# Substitutions in a minibinder against a Sulfolobaceae HEPN domain protein

The target was a HEPN domain-containing protein from Sulfolobaceae.

Target sequence: MQKGFYNLVLFNIEQSIQLNLKYLIFLLTGDFPKTHKISDLFKFIKTLNDPCHLYNFYENNKDFLTIIEFSYISSRYLPQTFSEEDAKKALKLGEEFDIVIEKCMKIMQKS

Starting minibinder: SSEEEEEEAEEEEEELEEEAEELREEAEEVVEMQEELEKHPNKETEKIMKKLIKAFKRLAKRLKKLLEKIEKHRQ

Predicted structure:
């Protein structure tokens, strides 16, 4: 029952963050980045002047975002068992990220 | 009876597993669409990415609700 469900939650949150960051980079540059690592995507946005302080979100949540990034990488090699607590944290983080990224999109559309 | 309660619990657990599998399949479809979009950008790329972002938001809400159902099932 729960074997893959918590992993699915983390995977979906990682993918959602990854897609939003790639979308933002596409809006800023016209191209998709080649990396799938959300840490690299945050760092790349920092080099693009980071108009909505996304790098602060990354720094404030770095430890758990590293766990989330690991869930994407590990899906190919070994089954990972995440806890219900990890899944709850991931969902909360995703909601917080959605708020920040929506502000970013509004800022970019106003300019 | 306790036997009836166990059968109902087993049926609910099975329904939760089916819902989780549906969500997994939807997530895989969204990922495939994203990967195809990245390989072949076109004039509709931005519109399609907005739809994919909304799809992941919808998936996140459904996963949250399913997690709450699983938590209640265990209690």

Every structure and outcome here came from a computer prediction, and none from an experiment.

## 1. S2->G

We began with S2->G, which left predicted binding about where it was. Position 2 lay at the start of the binder's first helix, and neither serine nor glycine had a lasting contact with the target. The starting design remained the incumbent.

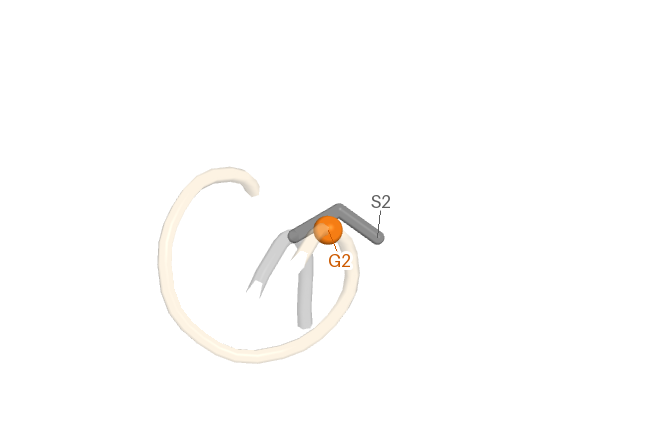
The binder's S2->G site, with no target residue near enough to draw; close-ups show the old side chain in gray, the new one in orange and target residues in blue. Throughout, dashed lines are the polar contacts of just the one model drawn; the text follows the consensus of the predictions, so the two can differ.

## 2. A27->N/E46->W

Next came A27->N/E46->W, and the prediction put it level with the incumbent. In the first helix, alanine 27 had only grazed target N12, whereas asparagine hydrogen-bonded to it and rested against target L8. In the second helix, glutamate 46 had touched target Y23 and L27, with a hydrogen bond to the tyrosine. Tryptophan gave all that up for target F26. Gains and losses may have cancelled, and neither substitution was kept.

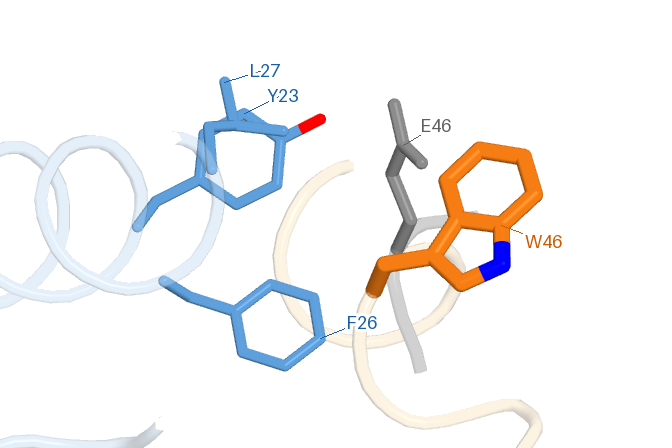
E46->W on the binder, with target Y23, F26 and L27.

## 3. R24->E/I53->A

The variant R24->E/I53->A came out behind in the prediction. Look at the middle of the second helix, where isoleucine 53 had nestled against target L19, N20 and Y23. Alanine was too short to do more than brush the first two, and the binder's E46 also lost its hydrogen bond to target Y23.

Position 24, in the first helix, still touched target L8 after its charge was reversed. Lost nonpolar contact at 53 was therefore the likelier cause, although the two substitutions were never separated. The incumbent stayed.

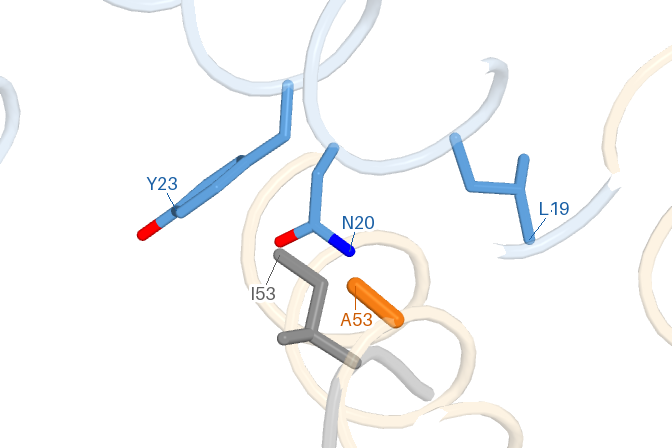
I53->A on the binder, with target L19, N20 and Y23.

## 4. L59->N

With L59->N, the binder was about as likely to bind as before, by the model. Leucine and asparagine alike only skimmed target N12 from the second helix, so the polar replacement had little to disturb. Elsewhere, the binder's A20 left target F5 and its K57 lost a salt bridge to target E102, at no evident cost. The substitution was not adopted.

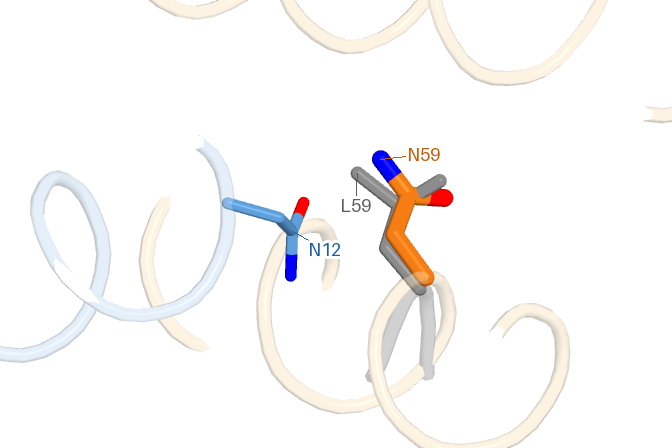
L59->N on the binder, with target N12.

## 5. P41->W/K64->L

P41->W/K64->L was predicted to weaken binding by a large margin. Proline 41, in the loop between the helices, had sat against target F32. Tryptophan kept that contact and reached target Y23 too, but the binder's T45 and M49 both came away from F32. Perhaps the bulky ring crowded them out, or the loop needed proline's rigidity.

In the second helix, lysine 64 had done two jobs, lying along target L91 and forming a salt bridge with target E95. Leucine touched target A87, K88 and L91, but had no charge to offer the glutamate. Either substitution could have been responsible, and both were discarded.

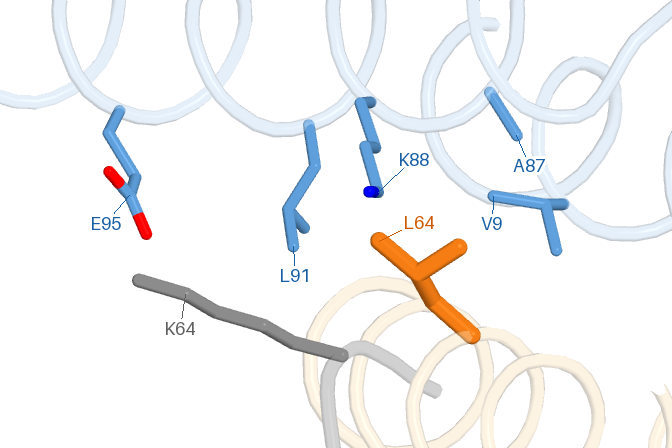
K64->L on the binder, with target V9, A87, K88, L91 and E95.

## 6. M49->L

M49->L made no real difference to predicted binding. From the second helix, methionine had touched target K22, Y23 and F32. Leucine held on to the two rings and traded K22 for target F26, so one medium-sized hydrophobic side chain apparently served as well as the other. The binder's Q34 gained hydrogen bonds to target Q15 and Q18, while its V31 and T45 lost contact with target Q15 and F32, respectively. Methionine stayed.

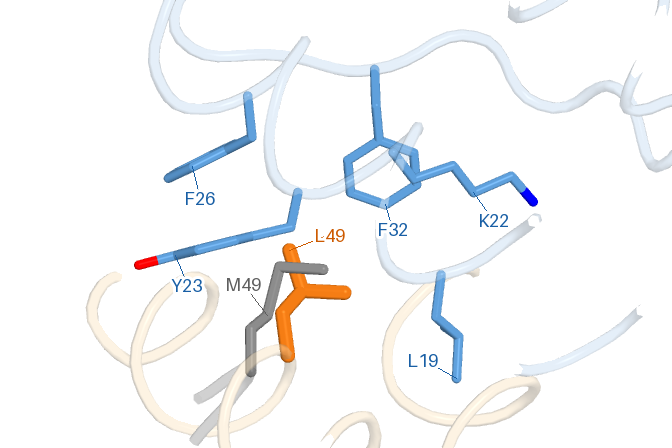
M49->L on the binder, with target L19, K22, Y23, F26 and F32.

## 7. I70->A

The model rated I70->A on a par with the incumbent. Near the end of the second helix, isoleucine had covered target M1 and F5, and alanine retained only M1. Why did that cost so little? Several other binder residues, including L63, L66 and L67, also surrounded target F5, which may have made this contact dispensable. The incumbent was unchanged.

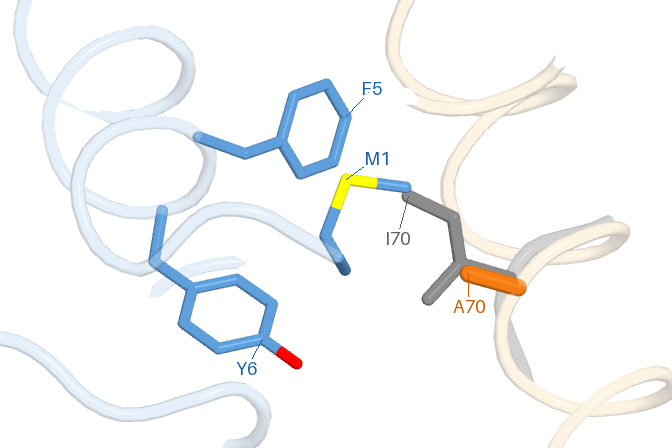
I70->A on the binder, with target M1, F5 and Y6.

## 8. I53->L/E71->Q

For I53->L/E71->Q, both in the second helix, predicted binding neither rose nor fell appreciably. Leucine 53 preserved isoleucine's contacts with target L19, N20 and Y23. Set beside the earlier alanine, this suggested that nonpolar bulk mattered more here than exact shape.

Glutamate 71 had formed a salt bridge with target K88 while sitting near the like charge of target E84. Glutamine gave up the bridge and hydrogen-bonded to E84, plausibly an even exchange. Neither substitution was carried forward.

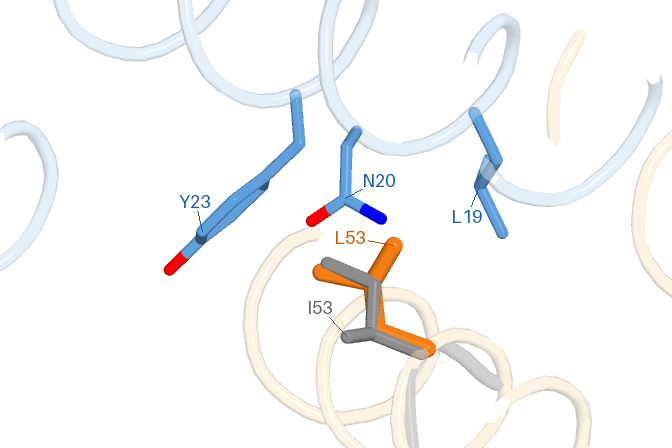
I53->L on the binder, with target L19, N20 and Y23.

## 9. E46->K

E46->K came out ahead in the prediction. Lysine lost glutamate's hydrogen bond to target Y23, but it kept the contacts with target Y23 and L27 and added target F26. Its long, flexible hydrocarbon stem probably suited this nonpolar patch while leaving the charged tip in water.

Recall that tryptophan here, in a double variant, had reached F26 alone and brought no gain. Coverage of the wider patch may have been what counted, though the reversed charge could also have contributed. This variant became the incumbent.

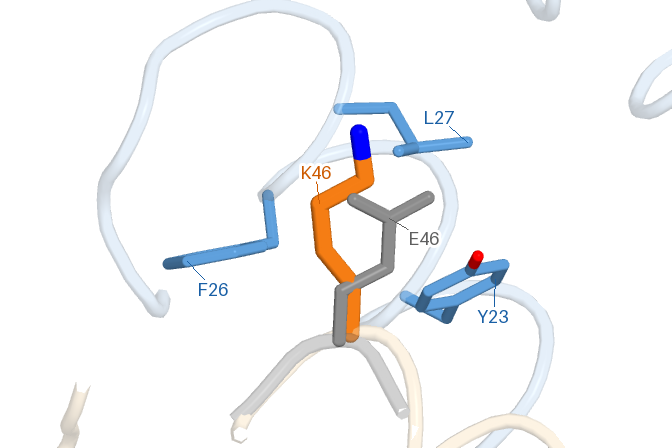
E46->K on the binder, with target Y23, F26 and L27.

## 10. E8->A

On that background, E8->A left the predicted chance of binding essentially the same. Position 8, early in the first helix, did not engage the target with either side chain. The binder's I70 slipped off target M1 without apparent penalty. We continued with E46->K alone.

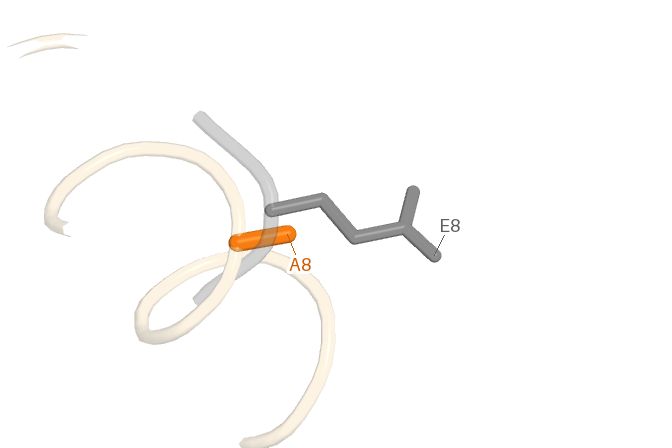
E8->A on the binder, with no target residue close enough to show.

## 11. E44->D

E44->D tied with the incumbent in the prediction. It shortened an acidic side chain near the start of the second helix, and neither version held on to the target. A contact appeared between the binder's K57 and target D98, but the substitution was not retained.

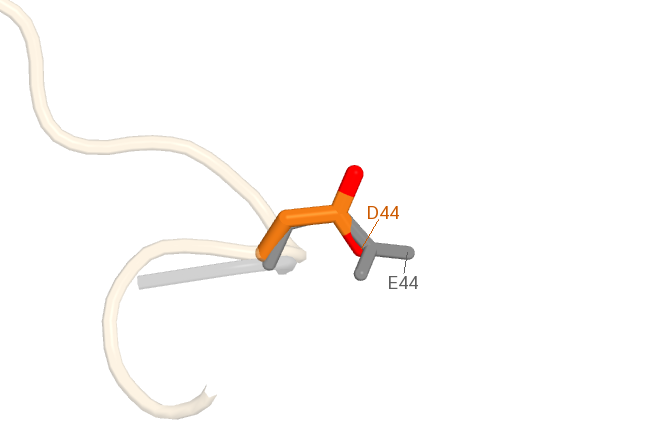
E44->D on the binder, with no target residue within drawing range.

## 12. E25->K

By the model, E25->K was no more and no less likely to bind. This was the same charge reversal as at position 46, but at a site in the first helix where neither residue found a partner on the target. Simply making the binder more positive did not seem to be enough, and glutamate stayed.

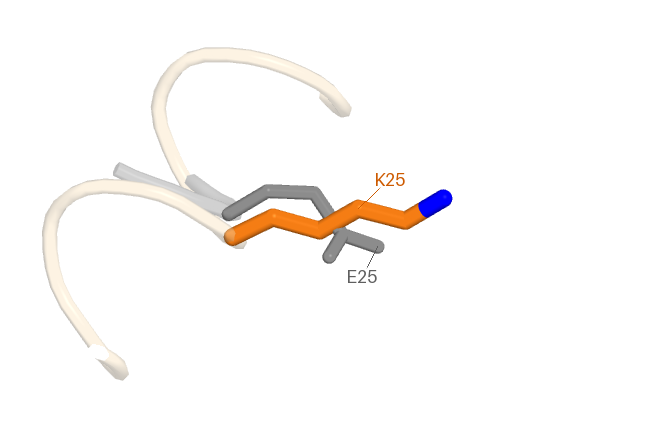
E25->K on the binder, with no target residue near enough to appear.

## 13. E11->A

Predicted binding held steady with E11->A. Like position 8, this site in the first helix lay clear of the target before and after, so removing its charge broke no interaction there. The incumbent stood.

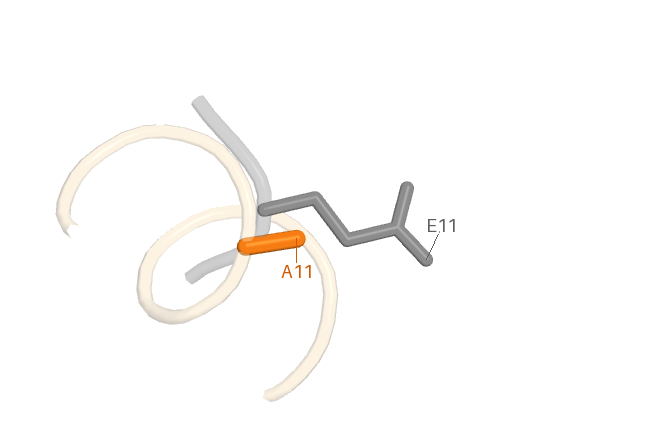
E11->A on the binder, with no target residue close enough to be drawn.

## 14. V31->K/L52->Y

The pair V31->K/L52->Y drew about even with the incumbent in the prediction. In the first helix, lysine 31 maintained valine's contacts with target F11 and Q15, presumably through its stem, but brought a positive charge near target R76. In the second helix, tyrosine 52 only brushed target L19, just as leucine had. The larger side chains gained no new hold, and neither was kept.

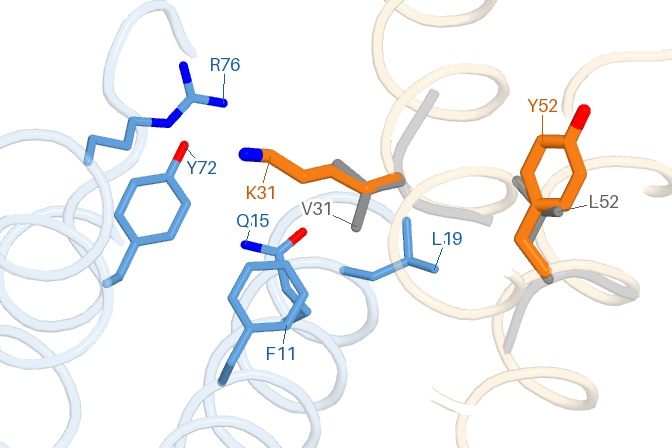
V31->K/L52->Y on the binder, with target F11, Q15, L19, Y72 and R76.

## 15. T45->F/K50->M

T45->F/K50->M made the binder less likely to bind, by the model. Both sites lay in the second helix, and both kept their partners: target F26 and F32 for position 45, and target Y23 for position 50. Those contacts did not explain the result.

Farther off, the binder's E38 lost its close fit against target K22, its I70 left target M1, and its R74 lost a hydrogen bond to target Y6. The larger phenylalanine might have shifted how the binder sat, but the methionine could not be ruled out. Both were dropped.

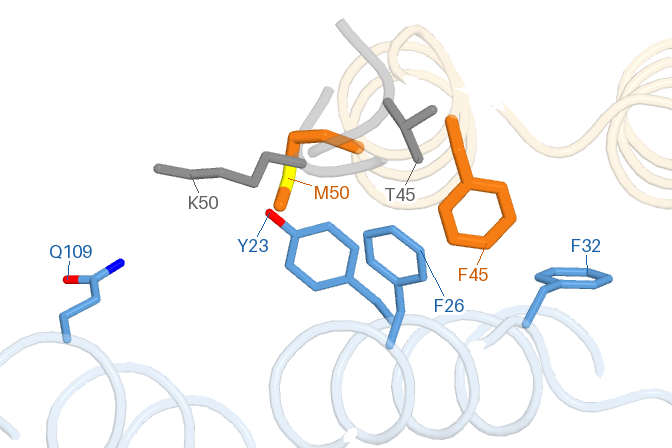
T45->F/K50->M on the binder, with target Y23, F26, F32 and Q109.

## 16. A27->V/E28->M

A27->V/E28->M was predicted to strengthen binding. In the first helix, alanine 27 had just grazed target L8 and N12, and glutamate 28 had had no stable partner. Now valine rested against target L8 and F11, and methionine joined it on F11.

The likely benefit was nonpolar cover for that phenylalanine, which the earlier asparagine at 27 had not reached. The two substitutions arrived together, so they shared the credit, and both were carried forward.

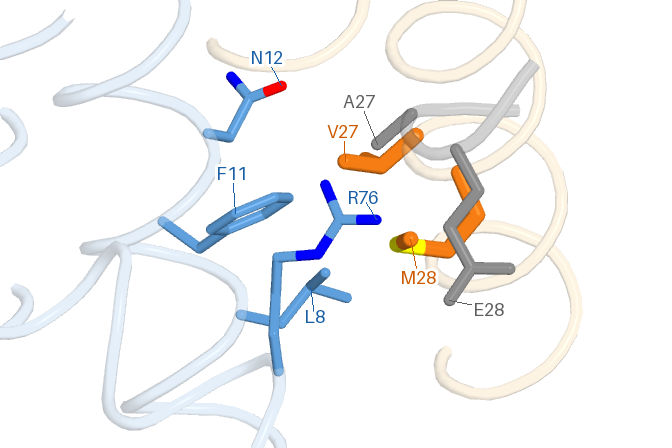
A27->V/E28->M on the binder, with target L8, F11, N12 and R76.

That made the overall best design E46->K/A27->V/E28->M. It came out far ahead of the start in the prediction, with a confidently modelled interface.

Final minibinder: SSEEEEEEAEEEEEELEEEAEELREEVMEVVEMQEELEKHPNKETKKIMKKLIKAFKRLAKRLKKLLEKIEKHRQ

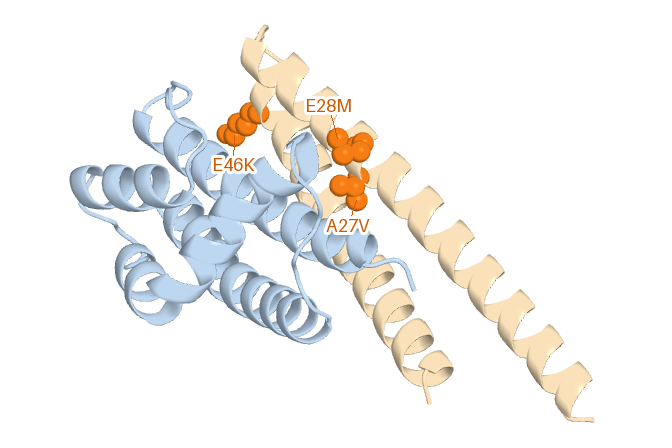
The whole final complex, with the target in pale blue, the binder in pale orange and the side chains that differ from the start as orange spheres.

So what did this target want? The predictions favored medium-sized hydrophobic side chains at binder positions 27 and 28, beside V31, covering target L8 and F11. Around target Y23 they favored lysine at 46, methionine or leucine at 49, and isoleucine or leucine at 53. In the final model, K46 touched target Y23 and L27 but no longer F26, so that extra contact was a less certain part of the explanation.

The binder's F56, L63, L66 and L67 continued the nonpolar strip from target L19 to F5, though none was varied. Salt bridges flanked it, including those from binder E38, K57 and K64 to target K22, E102 and E95, respectively. Substitutions away from the interface brought no predicted gain.

The predictions argued against large aromatics at binder positions 41 and 45, shrinking 53 to alanine, and removing the charge at 64. Each warning came from a double variant, so the partner substitution, including R24->E or K50->M, may have borne some or all of the blame.